The target was a DUF3343 domain-containing protein from Treponema pedis, or possibly one domain of it: MNTEVFAIFSFSSSHYAIAAEIAVKGKEEARLIPLPPEISAGCGLVLRVKEDAVKNTAELLNGAEIPYEEIYKLTVENKKRIAEKYDLL

The starting design was a minibinder of 92 residues: GFRRVELILEFEERERLREAVVDITREFRFPGYRAEAVLAFVVDKKDPTKDARATVEILRNEGGIVRIHLTFDYEVDKGVNVFMVLLLVPEQ

Co-folded model of the target and the binder:
């Protein structure tokens, strides 16, 4: 069984997404991906990190004053993705 | 002050691409602007969980013309959707 779980940070613009990747790379495993349609019908870039990196990533973005909109849990299994809103509490 | 413009483009590459490296050249016209950044991603049409960052080379970026060359490292049997983000700024 081959299941992966990531955290996805969404942004109001690609400028913020690009800045976010720069701020987090080298500290956590992170990369930009296109906005998954499972999250929203819109377009854009999101920052994908490992699930266990979500809190540190949020701290890094807050410290760099890079606003993000929402955090999602993205589960990937058998070529399918399931997205759920993620609460940091 | 200068205004940045963000454009998000999606287009389909339908060719049967059976090479390890795929080359795509595209040209766009944005009068009065130049590209500050161009990012590109490819998403497999059969498997949307399979995506990759494309390597982008800007071949021309003046006179309102942005010509780019994209490469990506994987075999594509049924084509890809190309997702591209262009950050444009006024040309001086």

The site on the target combined the helical residues S14, H15, I18 and E21, the strand residues L32, I33, P34, L45, V76 and R81, and the loop residues S13, C43, G44 and K79. Every structure here was predicted, and every binding outcome was computed from those structures, not measured.

At the start, the binder's strands laid L39, F41, F83, V85 and L87 over a hydrophobic patch around the target's I18, L32, P34 and L45. From the binder's loops, E6 hydrogen-bonded to the target's S14, while D51 and R53 formed salt bridges with its R31 and E21. Each mutant was made from, and compared with, the best design so far, which we call the template. All substitutions were in the binder.

## Mutant 1

With D47→Q + L87→F, predicted affinity decreased sharply. Loop residue D47 had rested against the target's K79, and strand residue L87 against its H15 and I18. The mutant could not be placed reliably, so its contacts were unknown. Losing a negative charge beside a lysine, or crowding the helix with a ring, may have been responsible.

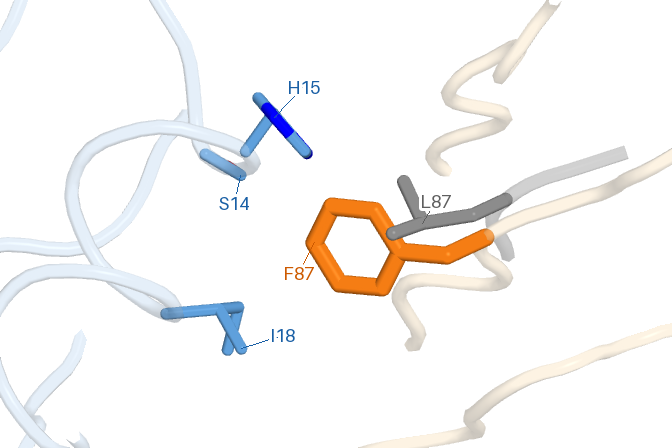
L87→F beside the target's S14, H15 and I18, with the old side chain gray, the new one orange and target residues blue. Here and below, any dashes link polar atoms that lie close in one sampled model; a bond that most other predictions lack is treated as absent in the text.

## Mutant 2

R4→A + F41→Y + V85→I was predicted to destabilize the complex severely. R4 had touched the target's H15, F41 its L32, P34 and L45, and V85 its L45. No dependable binding mode emerged. An added hydroxyl and an added methyl may have fitted poorly in that hydrophobic patch, though the arginine's loss could also have mattered.

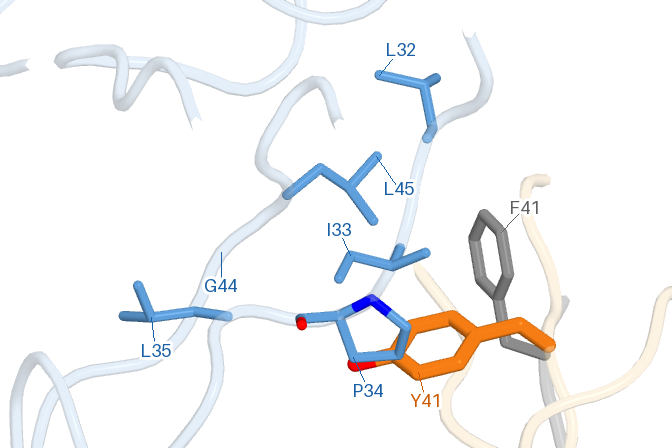
F41→Y laid onto the template's pose, near the target's L32, P34 and L45.

## Mutant 3

E12→Y + L70→M + L87→I made predicted binding much stronger. On the binder's first strand, E12 had made no steady contact, whereas Y12 hydrogen-bonded to the target's S14 and lay against S14, C43 and G44. Tyrosine suits such a spot, since its ring can cover small residues while its hydroxyl finds a polar partner. The binder's E10 also reached the target's S13 and took over from E6 in bonding to the S14 backbone.

I87 kept the contact with the target's I18 and traded H15 for S14, while position 70 stayed out of contact. The new network around S14 was a plausible source of the gain, although no substitution was tested alone. This mutant became the template.

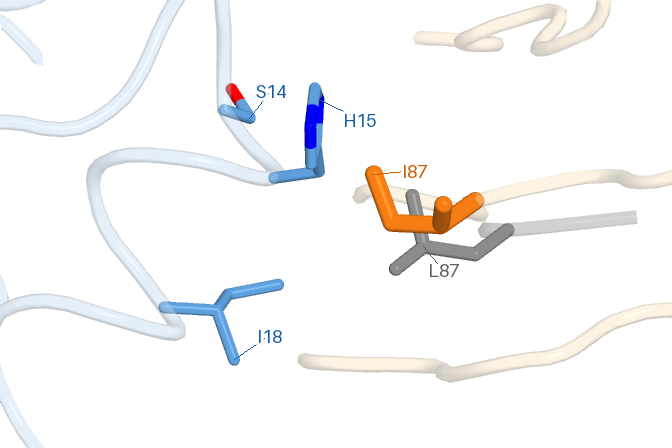
L87→I next to the target's S14, H15 and I18.

## Mutant 4

Predicted affinity fell steeply with L39→V + F83→H. Both strand positions actually gained contact: V39 added the target's L32 and L45 to I18, and H83 sat against P34, which F83 only grazed in this template. However, the binder's E10 let go of the target's S13 and S14, and E6 returned to S14. That exchange, or a polar ring on a hydrophobic surface, may have outweighed the extra packing.

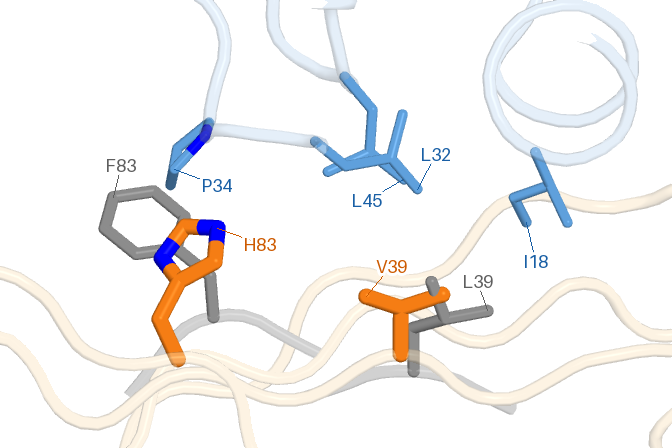
L39→V + F83→H among the target's I18, L32, P34 and L45.

## Mutant 5

For E10→Y + Y12→F + D51→V, predicted binding was far weaker. E10 had hydrogen-bonded to the backbone of the target's S14 and H15, Y12 to S14, and D51 had paired with its R31. The new arrangement was too uncertain to read, but the substitutions removed both carboxylates and the hydroxyl of Y12, the likely means of those interactions.

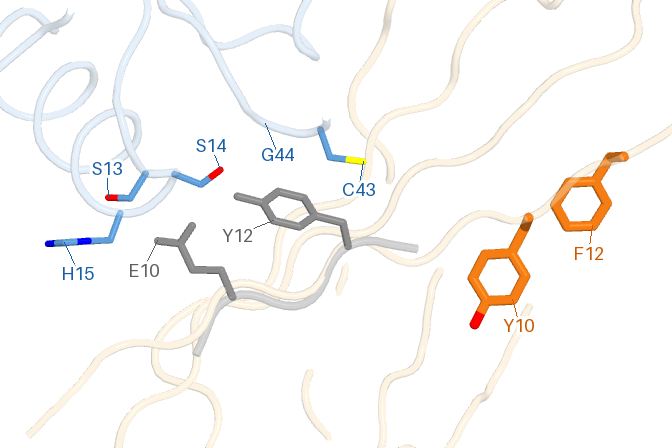
E10→Y + Y12→F laid onto the template's pose, by the target's S13, S14, H15, C43 and G44.

## Mutant 6

D51→Y + R53→H greatly decreased predicted affinity. These loop residues had formed salt bridges with the target's R31 and E21, respectively. Neither tyrosine nor a mostly neutral histidine supplies the matching charge, which may explain why the model found no convincing placement.

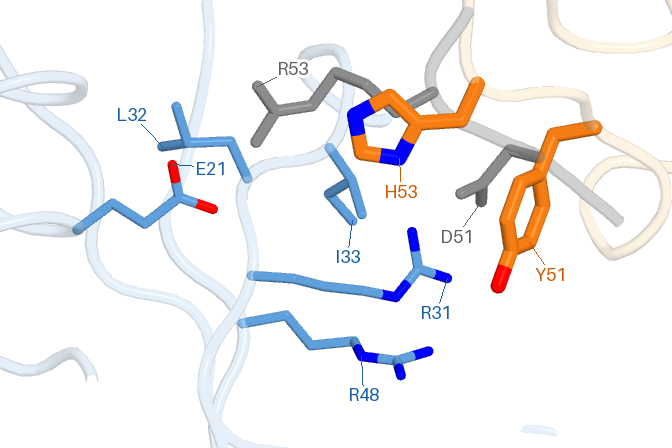
D51→Y + R53→H laid onto the template's pose, near the target's E21 and R31.

## Mutant 7

D47→N + F83→Y was predicted to destabilize the complex. N47 only brushed the target's K79, where D47 had made fuller contact. Y83 settled against the target's P34 and hydrogen-bonded to the G44 backbone, but the binder's E10 again gave way to E6 at S14. The new bond apparently did not make up for the losses.

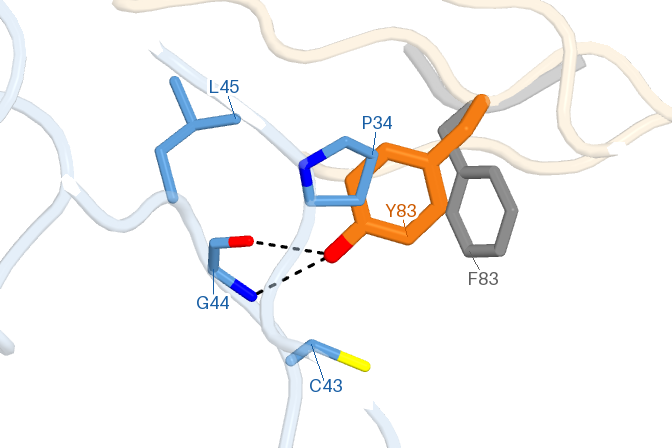
F83→Y beside the target's P34, C43, G44 and L45.

## Mutant 8

Predicted binding became much weaker with R3→L + E10→Q + D51→V. Loop residue R3 had hydrogen-bonded to the backbone of the target's S12 and C43, which a leucine side chain cannot do. Q10 kept glutamate's length without its charge, and V51 could not pair with the target's R31. With the pose unresolved, any of these losses might have counted.

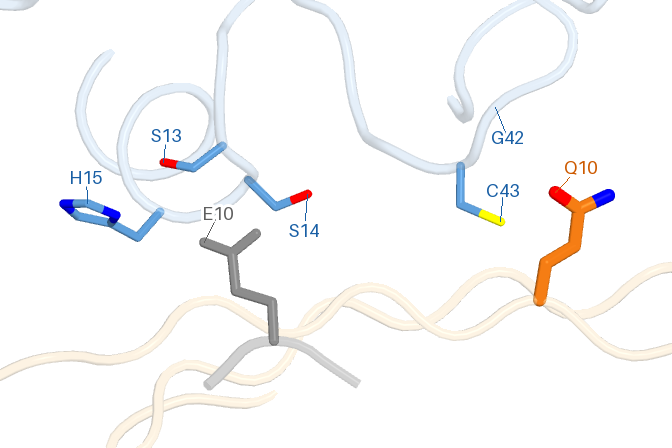
E10→Q laid onto the template's pose, near the target's S13, S14 and H15.

## Mutant 9

I8→V + E10→D + F41→I brought a large decrease in predicted affinity. The binder shifted: V8 met the target's C43, whereas I8 had skimmed H15, and I41 kept L32 and P34 but exchanged L45 for I33. D10 made no steady contact, and Y12 lost its hold on the target's S14, C43 and G44. Aspartate may have been too short to reach the helix backbone, though the change at 41 could also have moved the binder.

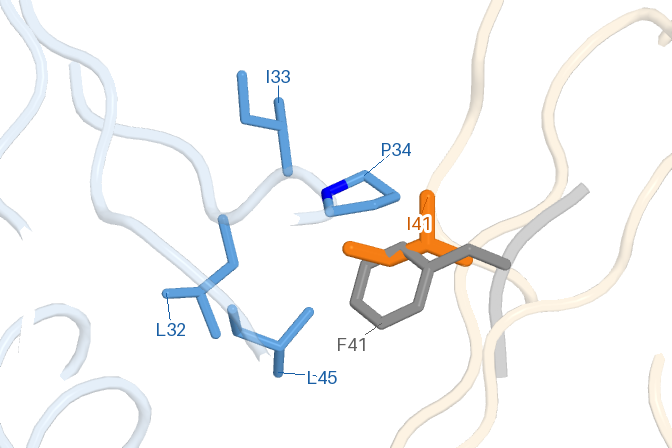
F41→I against the target's L32, I33, P34 and L45.

## Mutant 10

The combination R3→Y + Y12→D + P48→W was predicted to be strongly destabilizing. It removed the arginine that bonded to the target's backbone and the ring that covered its C43 and G44. It also put a bulky indole where loop residue P48 had lightly touched the target's K79 and R81. No trustworthy pose remained to distinguish these effects.

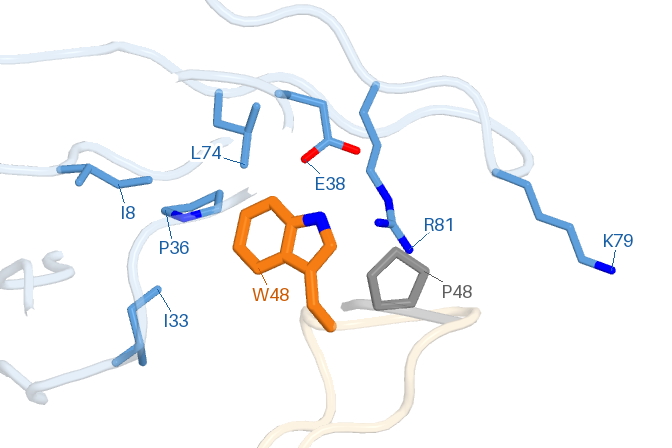
P48→W near the target's I33, P36, K79 and R81.

## Mutant 11

E10→A + Y12→L left predicted binding far weaker. Both original residues had hydrogen-bonded at the target's S14, and neither new side chain could do so. The model could not settle on a placement. With nothing else changed, this result pointed to the importance of the pair, without separating their contributions.

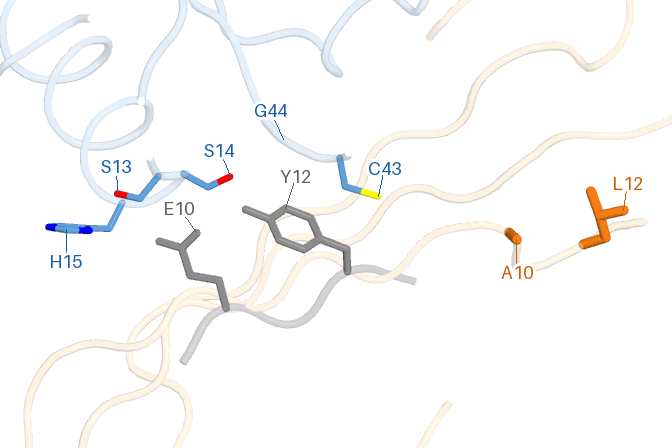
E10→A + Y12→L laid onto the template's pose, by the target's S13, S14, H15, C43 and G44.

## Mutant 12

After I8→V + D51→Q, predicted affinity dropped heavily. Loop residue I8 had made only glancing contact with the target's H15, while D51 had paired with its R31. The lost charge therefore seemed the likelier cause, but there was no reliable structure to check this against.

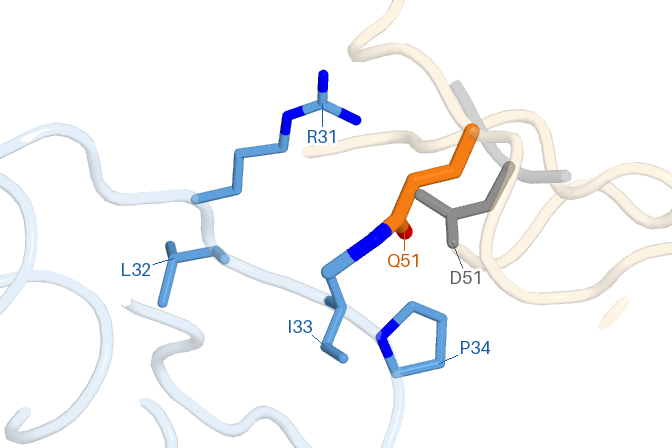
D51→Q near the target's R31, L32, I33 and P34.

## Mutant 13

R3→E + R53→Q + F83→W was predicted to destabilize the complex greatly. E3 lost the arginine's bonds to the target's backbone, and Q53 merely skimmed its R31 and L32 instead of pairing with E21. W83 reached the target's P34 and C43, but the binder shifted and E6 replaced E10 at S14. Extra aromatic surface did not appear to compensate for the lost polar contacts.

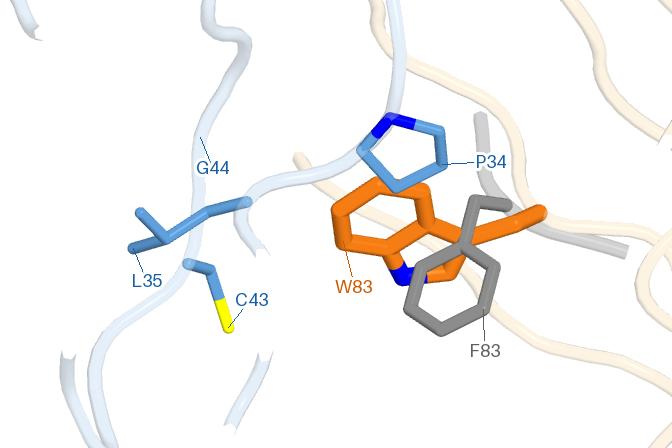
F83→W beside the target's P34, C43 and G44.

## Mutant 14

Much weaker predicted binding followed D47→G + R53→I. Glycine removed the side chain that had met the target's K79 and probably loosened the loop, while isoleucine offered no charge to the target's E21. These explanations stayed tentative because the binder's position was uncertain.

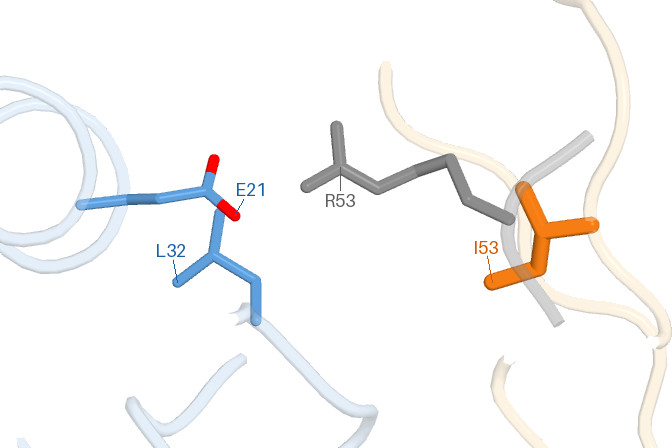
R53→I laid onto the template's pose, near the target's E21 and L32.

## Mutant 15

With Y12→K + D47→H, the decrease in predicted affinity was large. K12 kept none of tyrosine's contacts, and H47 hardly reached the target's K79. The binder moved, and E10 once more yielded the target's S14 to E6. Together with mutant 3, this suggested that Y12 helped hold the arrangement in which E10 engaged the helix.

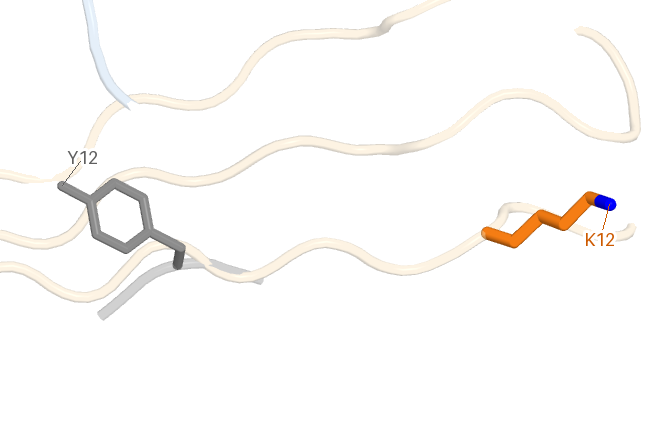
Y12→K with the old binder laid onto the new pose and no target residue close enough to draw.

## Mutant 16

R53→N + V85→I made predicted binding far weaker. Asparagine lacked the length and charge that R53 had used to pair with the target's E21, and isoleucine added bulk where V85 met its L45. No clear pose was obtained. Each position had also been changed in an earlier unfavorable mutant, so neither could be singled out.

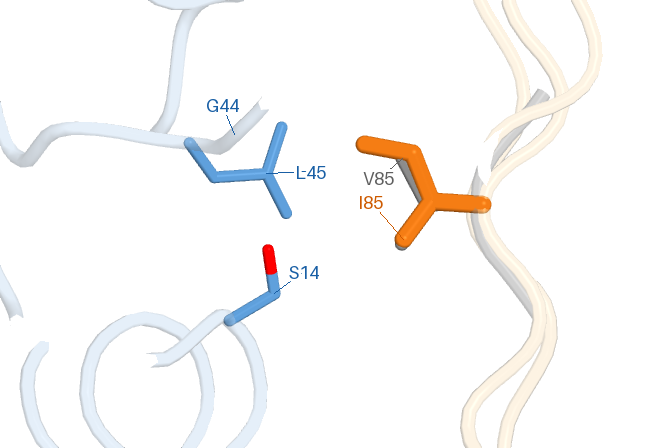
V85→I laid onto the template's pose, near the target's S14, G44 and L45.

## Mutant 17

A severe destabilization of the complex was predicted for Y12→W + L39→D + D51→E. W12 lacked the hydroxyl that presumably bonded to the target's S14, and D39 put a charge where leucine had covered its I18. E51 kept the charge that had paired with the target's R31 but lengthened its reach. Without a credible pose, this said little about glutamate at 51 by itself.

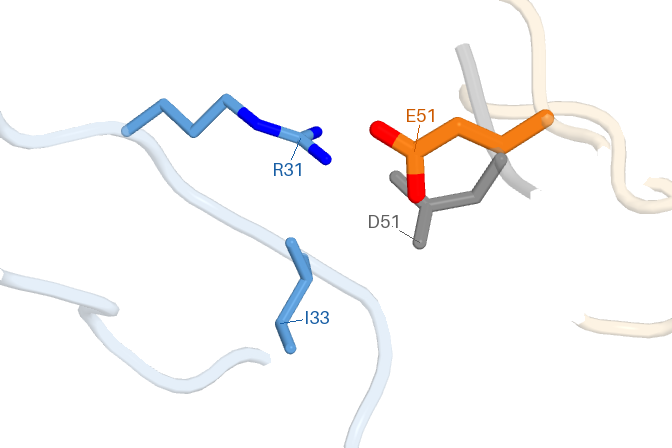
D51→E laid onto the template's pose, near the target's R31 and I33.

## Mutant 18

With E19→R + A52→S, predicted affinity increased. Neither loop position made steady contact with the target, before or after. Elsewhere, the binder's T49 left the target's V76, and D51 switched its salt bridge from R31 to R81. The contacts did not explain the gain, though S52 may have reshaped the loop between D51 and R53. Both substitutions were kept.

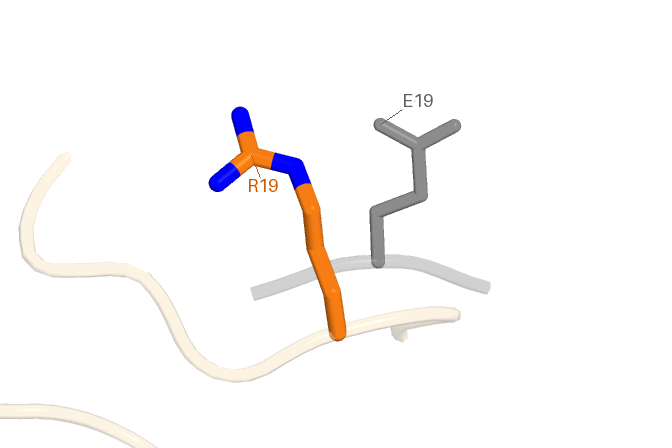
E19→R, with no target residue close enough to draw.

## The design and its target

Mutant 18 was the best design overall. It carried E12→Y + E19→R + A52→S + L70→M + L87→I, with a confidently modelled interface and far stronger predicted binding than the start.

Its sequence was: GFRRVELILEFYERERLRRAVVDITREFRFPGYRAEAVLAFVVDKKDPTKDSRATVEILRNEGGIVRIHMTFDYEVDKGVNVFMVLILVPEQ

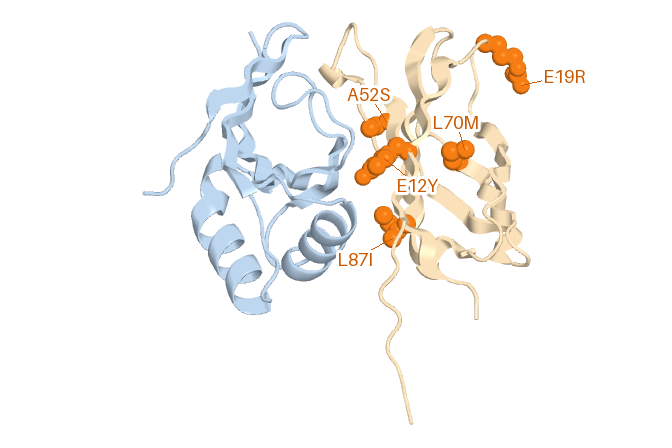
The whole final complex, with the target pale blue, the binder pale orange and side chains differing from the start as orange spheres.

What did this target want from a binder? Around its S13, S14 and H15, the predictions favored glutamate at binder position 10, long enough to bond to the helix backbone, and tyrosine at 12, bonding to S14 while covering C43 and G44. Over the hydrophobic patch they favored nonpolar side chains: L39 and I87 on the target's I18, F41 on its L32, P34 and L45, F83 on P34, and V85 on L45. At the edge they favored complementary charges, with the binder's R53 facing the target's E21, D51 facing an arginine, and D47 beside K79.

The predictions argued against removing those charges, replacing E10 or Y12, or adding polarity or bulk to the hydrophobic contacts, although substitutions always came in groups and individual roles remained inferences. Above all, they disfavored gaining local contacts at the expense of E10's hold on the target's S14.